A phenylalanine in a loop, just beyond a helix, is the most distinctive residue of this site, which also includes small nonpolar side chains and several arginines. The target is a SnoaL-like domain-containing protein from Euzebya.

Its sequence is: MPDSPASEPRPTNPRATVEAYFAAVNARDFDALAALFAEDATFSPVGSRDRQGRADIAAYYPPLLAGFERGTDTPTRISVADRVVTVEIGFEGRTVGGADIAFDAVDVFDIDEDGHIARLSLWYDTRDVARQVRAANG

The starting binder, a helical miniprotein of 78 residues, is: EGLIALLVAQVFPDADAYEAARRLDKDMASSGDREFLRRKARKLLKRLKNVADKAKDPEKMRKWYKVIKDYLSHELGL

Co-folded model of the target and the binder:
């Protein structure tokens, strides 16, 4: 048996935090999602203003996701470099207006030593998405 | 494309509403006049409400109208 327990910090694995993020988004668990961000986190979603702070960031998700009758972000490639996690994502879903939408995105996460998201940027082709939505509506 | 235009386009087929949303997205990026932005947002919301009330499925459309209203209220303090 070990002579002494290892006394080491137990930072959350950056990949684990990112996996929890996608689980929360896909489950539409907005409380769990908000809790993953550091209190002073920053967030840069393409097509919308930059956001600062957990509460400001968390407010981004409900109106966007409410527009989808169903929608799933599927990580298709995860690259980890130290505490930066880059994720290629395939989105597939259907808007409440009846449009089937599919597009690719990239999220870049900076995970702090406590295992929280300190910075997140989202990148995708907003014109392509708008075109898909508008074409289905007429 | 801005987020307001995308939210409108997801449910509302009205081309005038979509264009008004696109202009509001641009104005929010370029104007510091918050009361001007609030007036434009209220006009957009009035148009969306009228469209929703006349739709074939008004309950679904009013639910979506409320999502957009709540978002704009958060952004602009309506």
């Amino acid at each position: 048996m070990p002579d002494s327990p290892a006394s080491e910090p137990r930072p959350t694995n950056p990949r684990a935090t990112v996996e929890a993020y996608f689980a929360a988004v896909n489950a539409r668990d907005f409380d769990a999602l908000a809790a993953l961000f550091a209190e002073d986190a920053t967030f840069s979603p393409v097509g919308s203003r930059d956001r600062q702070g957990r509460a400001d960031i968390a407010a981004y998700y409900p109106p966007l996701l409410a527009g989808f009758e169903r929608g799933t972000d599927t990580p298709t490639r995860i690259s980890v470099a130290d505490r930066v996690v880059t994720v290629e994502i395939g989105f597939e879903g259907r808007t409440v207006g009846g449009a089937d939408i599919a597009f690719d995105a990239v999220d870049v996460f900076d995970i702090d030593e406590d295992g929280h998201i300190a910075r997140l940027s989202l990148w995708y082709d907003t014109r392509d998405v708008a075109r898909q939505v508008r074409a289905a509506n007429g | 494309e801005g987020l307001i235009a995308l939210l409108v386009a997801q449910v509302f087929p009205d081309a005038d509403a979509y264009e008004a949303a696109r202009r509001l997205d641009k104005d929010m990026a370029s104007s510091g006049d918050r009361e001007f932005l609030r007036r434009k947002a209220r006009k957009l919301l009035k148009r969306l409400k009228n469209v929703a009330d006349k739709a074939k499925d008004p309950e679904k459309m009013r639910k979506w109208y409320k999502v957009i209203k709540d978002y704009l209220s958060h952004e602009l303090g309506l």

Every structure and every effect on binding described here is computed, not measured. At the start, the binder's first helix reaches from target G47 and Y60 to V96 and V133, near the loop holding that phenylalanine, F68. Its fourth helix lies along target A59, P63 and A66. Each design modifies the best one so far, called the parent.

Would Q10L, in the first helix, be a gain or a loss for binding? A predicted gain. The glutamine lies against target G67, T95 and V133 and makes a backbone hydrogen bond with G97. Leucine gives up G67 and that bond but reaches F68, while binder L7 settles against target L64. A nonpolar side chain probably suits these largely greasy surroundings better than an amide. This design becomes the parent.

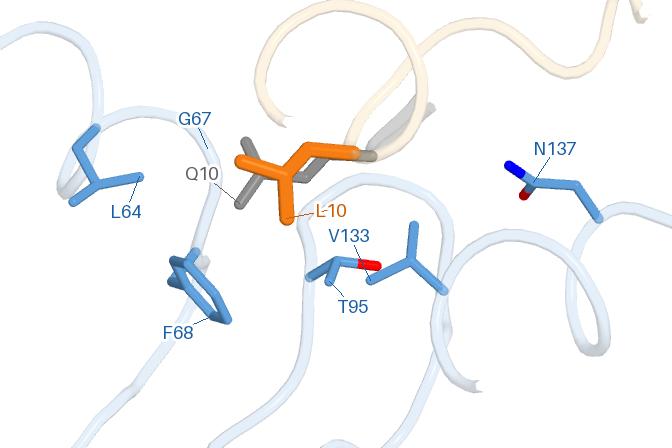
Q10L is shown with the old side chain in gray, the new one in orange, and target residues including F68, T95 and V133 in blue. These views use one predicted model apiece and draw its polar contacts as dashes; the text goes by what most predictions agree on, which may be fewer bonds.

Does R47K, in the third helix, leave binding increased, decreased or unchanged? Essentially unchanged, by prediction. Neither side chain has a lasting contact with the target, and the positive charge is preserved. The parent stays.

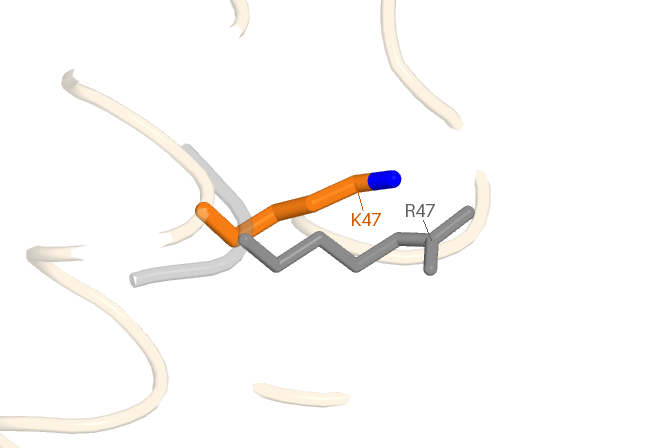
R47K is shown with no target residue near enough to draw.

Do E1K, at the N-terminus, and A9K, in the first helix, together weaken or strengthen binding? They weaken predicted binding greatly. In the parent, E1 rests on target T126, R127 and A130, and A9 on R134, with backbone hydrogen bonds to T126 and N137 respectively. The variant cannot be placed reliably. Repulsion between the lysines and the target's arginines is plausible, but neither change can be blamed alone.

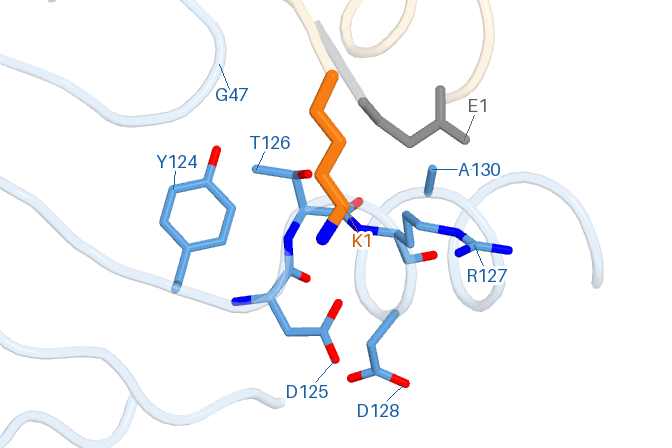
E1K is laid onto the parent's pose beside target T126, R127 and A130.

Is the design with Y18K in the second helix and H74Y in the fourth a stronger binder than the parent? No, it is predicted to be weaker. The parent's Y18 leans on target R134, while H74 only grazes target R49, D56 and A59. Lysine would bring like charges together at R134, although an uncertain binding geometry and the paired changes leave the cause open.

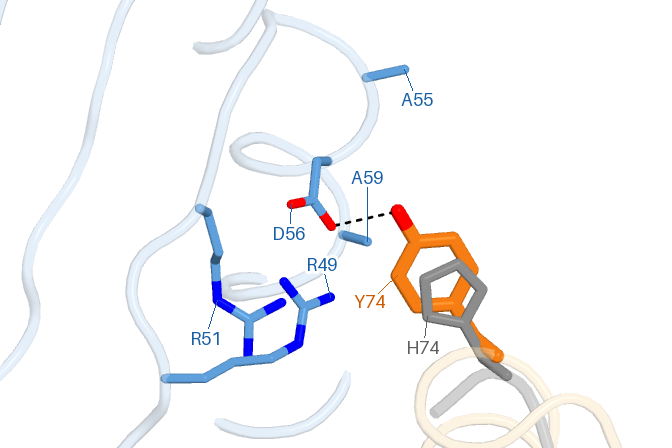
H74Y is shown near target R49, D56 and A59.

Would Y18L alone make the binder better? Probably not; the prediction looks worse, and it gives no dependable picture of the new contacts. Tyrosine's electron-rich ring and hydroxyl can both interact with a positive group such as that of target R134. Leucine offers neither, which may explain the loss.

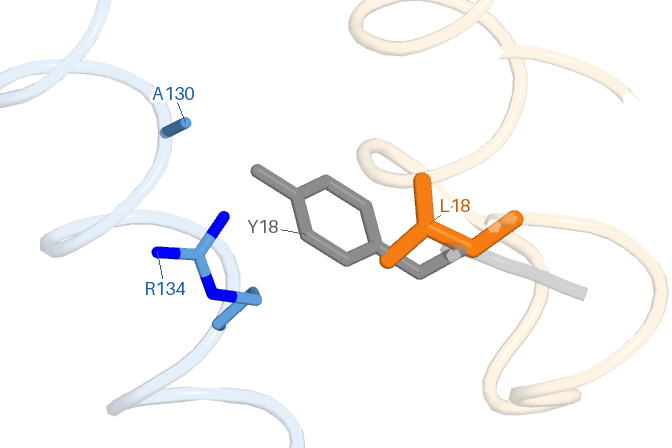
Y18L is shown beside target A130 and R134.

Would Y71D, in the fourth helix, be a gain or a loss? A large predicted loss. The parent's tyrosine hydrogen-bonds to target R51. Aspartate might seem a natural partner for arginine, yet this design finds no convincing position on the target. Perhaps a short, charged side chain cannot fill the space that the ring occupies near target P63.

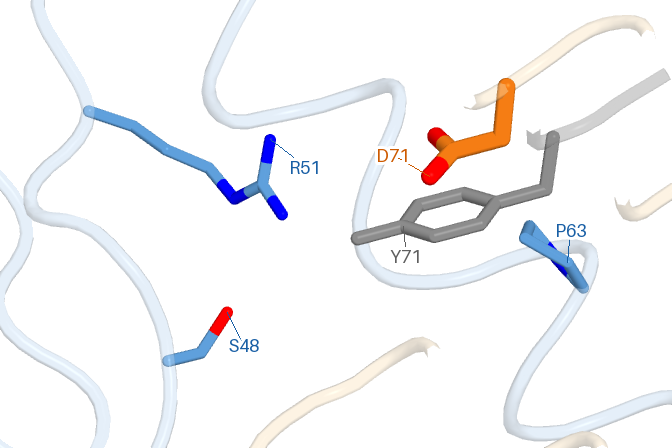
Y71D is shown with target S48, R51 and P63.

Is binding increased, decreased or unchanged by K60W, also in the fourth helix? Sharply decreased, as modelled. The lysine donates a hydrogen bond to the backbone of target V96. A rigid, bulky tryptophan may fit poorly against that loop, though the variant's placement is too uncertain to confirm it.

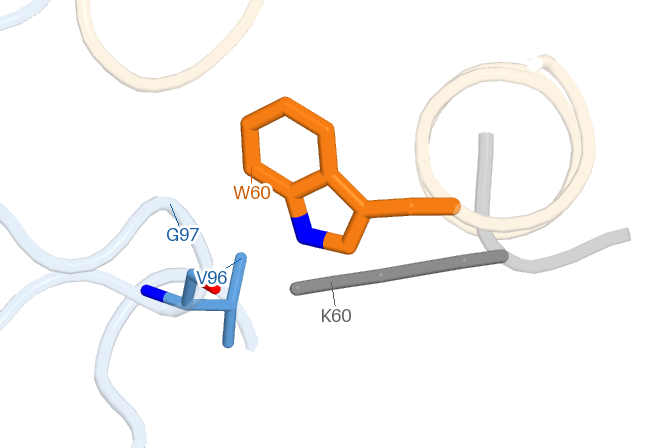
K60W is shown beside target V96 and G97.

Do L48I in the third helix and W64R in the fourth weaken or strengthen binding? They strengthen it markedly in the prediction. Binder position 48 has no stable target contact before or after. At 64, tryptophan lies against target A66, G67 and V96, whereas arginine keeps only V96 and hydrogen-bonds to its backbone. Binder H74 also gains a hydrogen bond to target D56. A slimmer side chain may let the helix seat better, but L48I could contribute from within the binder. Both changes enter the parent.

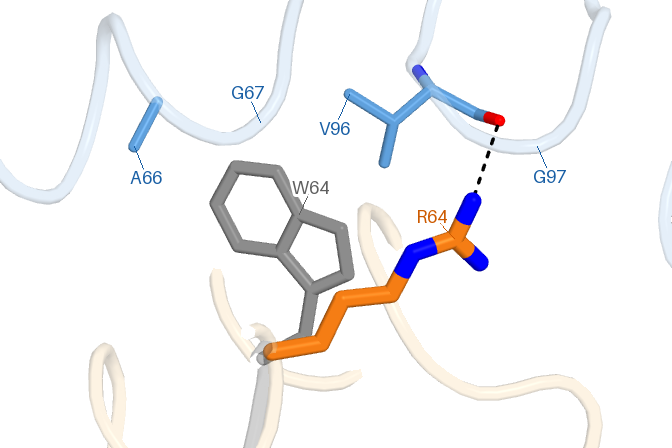
W64R is shown with target A66, G67, V96 and G97.

Is the V11F design, altered in the first helix, a stronger binder than this parent? Yes, it is predicted to be much stronger. Valine touches only target V96, while phenylalanine spans V96, A66 and G67. The ring probably helps by covering the surface that binder W64 used to cover, where alanine and glycine leave room for a broad, flat group. V11F is carried forward.

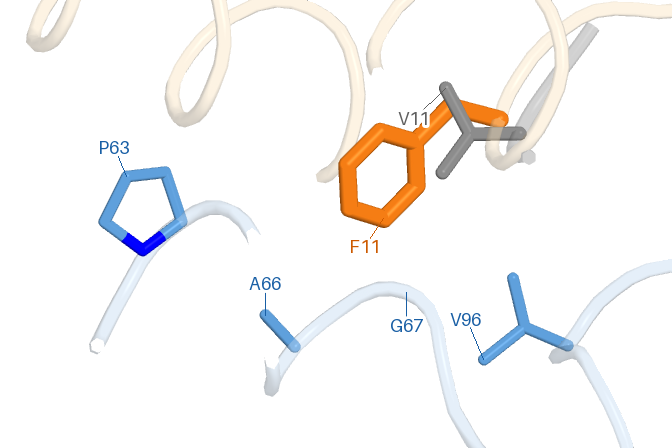
V11F is shown against target P63, A66, G67 and V96.

Would H74L, in the fourth helix, improve the binder? Probably not; predicted binding looks unchanged. Histidine hydrogen-bonds to target D56 and rests on A59. Leucine merely brushes A59, and binder Y71 loses its contact with target P63. These interactions apparently add little, and the parent is retained.

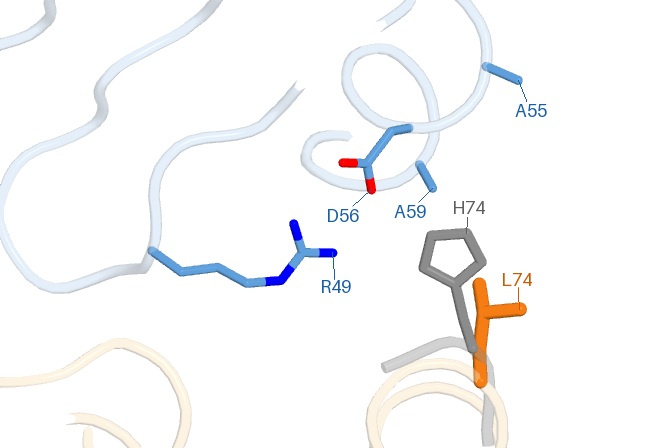
H74L is shown near target R49, D56 and A59.

Would E1H with L3S, at the binder's N-terminal end, be a gain or a loss? A computed loss. Histidine stays against target R127 and A130 but loses T126 and the backbone hydrogen bond to it. Serine keeps leucine's backbone bond to target G47 and hydrogen-bonds to S48, but no longer reaches Y60. Uncovering that aromatic ring is a plausible cost, although this design does not separate the two changes.

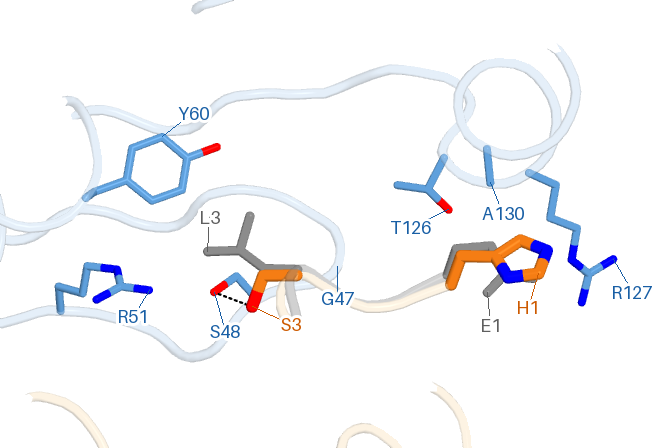
E1H and L3S are shown with target G47, S48, Y60, T126 and R127.

Does R64F leave binding increased, decreased or unchanged? About unchanged, in the prediction. Phenylalanine still lies against target V96 but cannot make arginine's hydrogen bond to its backbone. That bond is therefore unlikely to explain the earlier gain from L48I and W64R, which may owe more to removing tryptophan or to the isoleucine. The parent keeps R64.

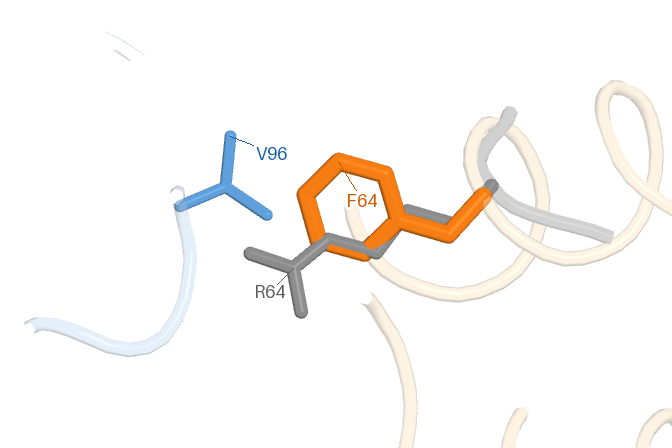
R64F is shown beside target V96.

Does L3M weaken or strengthen binding? Neither; modelled binding holds steady. Methionine preserves the backbone bond to target G47 and the contact with Y60, exchanging S48 for L64. Meanwhile binder L7 loses target L64, and binder Y71 loses its hydrogen bond to target R51. Another sizeable nonpolar residue seems acceptable here, but the parent keeps leucine.

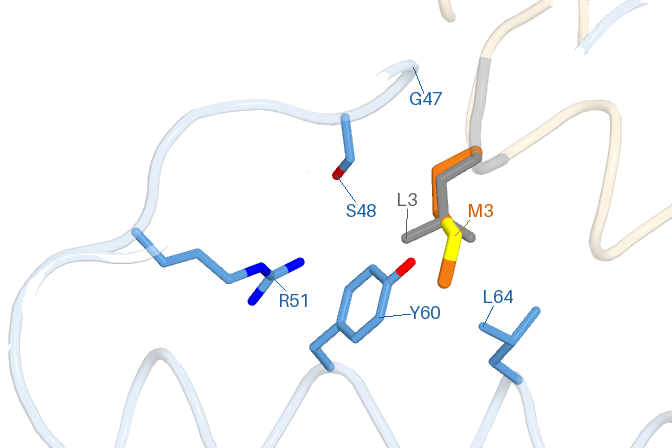
L3M is shown with target G47, S48, Y60 and L64.

Is the design with L7A and L10M, both in the first helix, a stronger binder? No, it is expected to be far weaker. Alanine keeps target P63 but loses L64. Methionine picks up L64 while retaining leucine's contacts with target G67, F68, T95 and V133. Other contacts shift too: binder L3 moves from target S48 to L64, and binder R64 loses its hydrogen bond to target V96. Alanine may leave a hollow that flexible methionine fills poorly, though either change could be responsible.

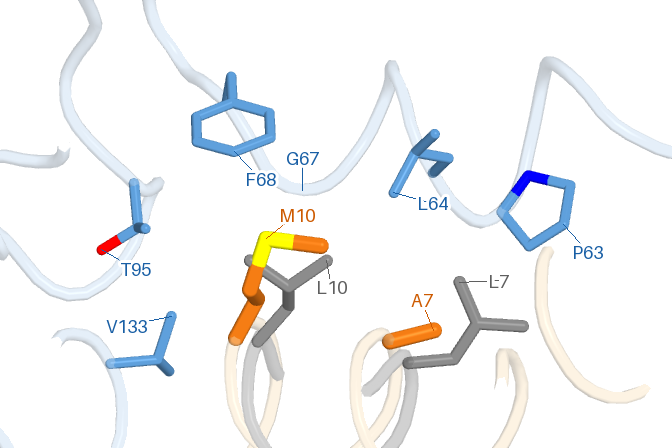
L7A and L10M are shown among target P63, L64, F68, T95 and V133.

Would E1S make the binder better? Probably not; it is predicted to perform about the same. Serine gives up glutamate's contacts with target R127 and A130 but stays against T126 and keeps the backbone hydrogen bond there. A negative charge thus seems unnecessary at this terminus. The change is not adopted.

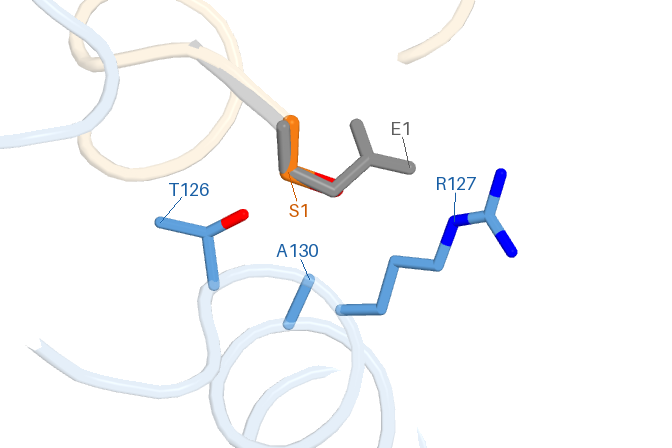
E1S is shown beside target T126, R127 and A130.

Would Y18D be a gain or a loss? Neither one, by prediction. Aspartate lies against target R134, as tyrosine does, and adds a salt bridge. Binder E1 also pairs with that arginine, but binder R22 brings a like charge close to it, and binder L6 loses target L64. The effects may cancel, and the parent keeps Y18. Unlike leucine, both tolerated residues have something to offer a positive charge.

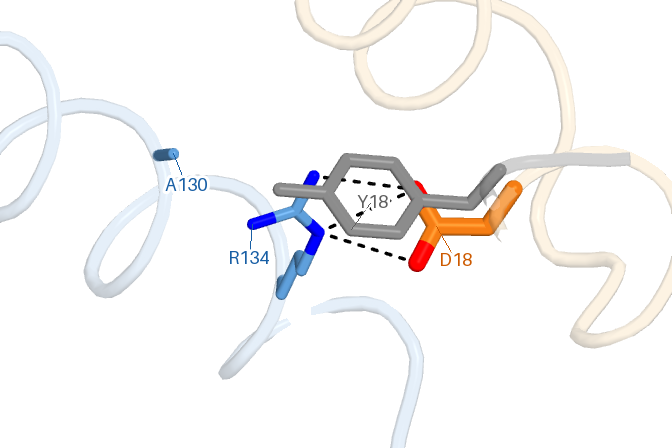
Y18D is shown with target A130 and R134.

Is binding increased, decreased or unchanged by F12R, in the loop after the first helix? Greatly decreased, as computed. Phenylalanine only skims target N137. Arginine contacts G97 and N137 and hydrogen-bonds to the target backbone at G97 and A136, while binder P13 loses its hold on N137. These contacts do not explain so large a drop; the phenylalanine may support the binder's own fold.

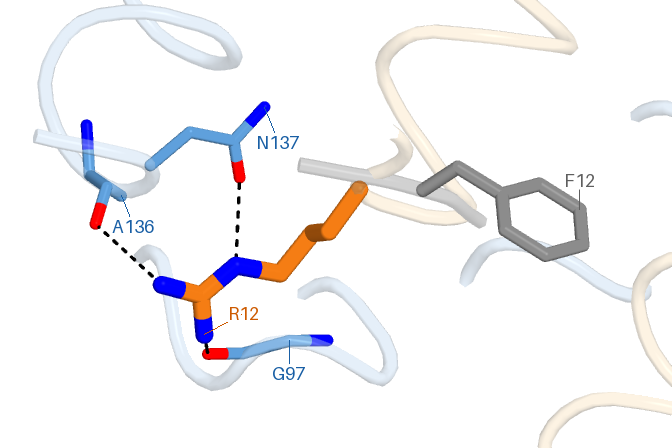
F12R is shown near target G97, A136 and N137.

Does H74F weaken or strengthen binding? Neither; the prediction stays about level. Phenylalanine retains the contact with target A59 and drops histidine's hydrogen bond to D56. As with leucine at this position, the bond appears dispensable. The parent stands.

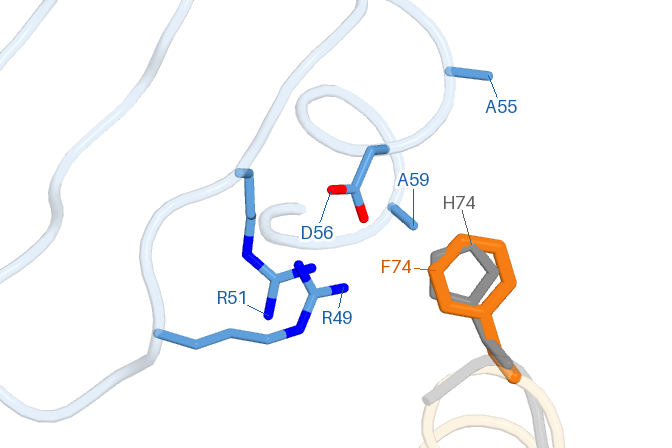
H74F is shown beside target R49, D56 and A59.

Is the L3E design a stronger binder than the parent? No, it is modelled as weaker. Glutamate keeps leucine's contacts with target G47, S48 and Y60, adding a hydrogen bond to S48 and a salt bridge with R51. However, binder Y71 and H74 lose their hydrogen bonds to target R51 and D56. Since other designs lose each of those bonds harmlessly, the likelier cost is placing a charged group against target Y60, where leucine and methionine both fit.

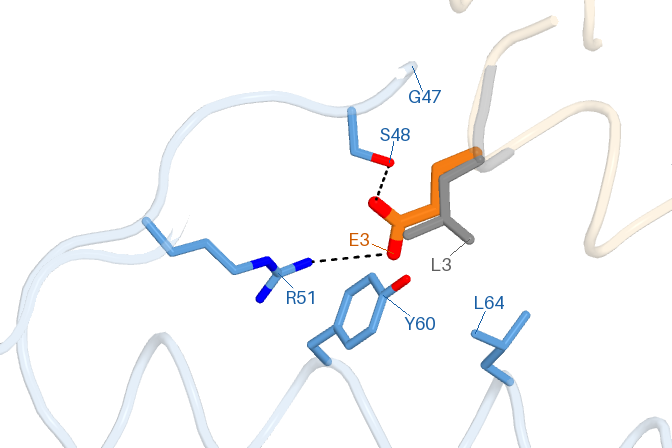
L3E is shown with target G47, S48, R51 and Y60.

The best design carries Q10L, V11F, L48I and W64R. It is predicted to bind far better than the starting binder, and its interface is modelled with confidence.

Its sequence is: EGLIALLVALFFPDADAYEAARRLDKDMASSGDREFLRRKARKLLKRIKNVADKAKDPEKMRKRYKVIKDYLSHELGL

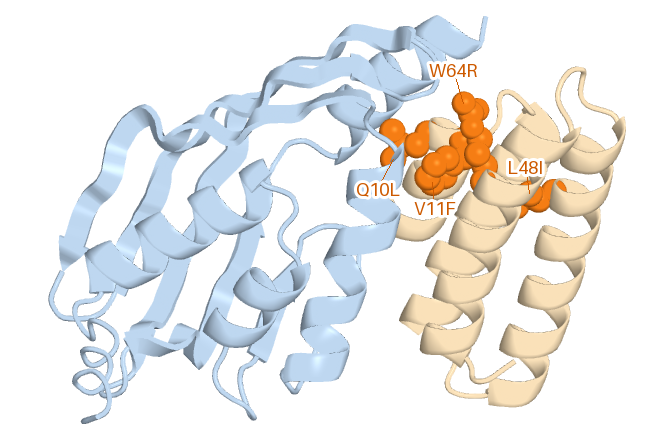
The whole final complex is shown with the target in pale blue, the binder in pale orange, and the side chains changed by Q10L, V11F, L48I and W64R as orange spheres.

Against this target, the predictions favor a nonpolar face on the binder's first helix: leucine or methionine at 3 against target Y60, leucine at 7 over P63 and L64, leucine at 10 beside F68, T95 and V133, and phenylalanine at 11 across A66, G67 and V96. On the fourth helix they favor keeping tyrosine at 71, with arginine or phenylalanine at 64 against target V96, both tested alongside binder I48. Binder position 18 does best with tyrosine or aspartate facing target R134. Position 74 accepts histidine, leucine or phenylalanine, and position 1 glutamate or serine.

The predictions argue against glutamate at binder position 3, arginine in place of F12, leucine at 18, tryptophan at 60 and aspartate at 71. Paired changes also suggest avoiding lysines near the target's arginines and small residues at 3 or 7. Overall, they reward well-fitted nonpolar packing more consistently than extra hydrogen bonds or salt bridges.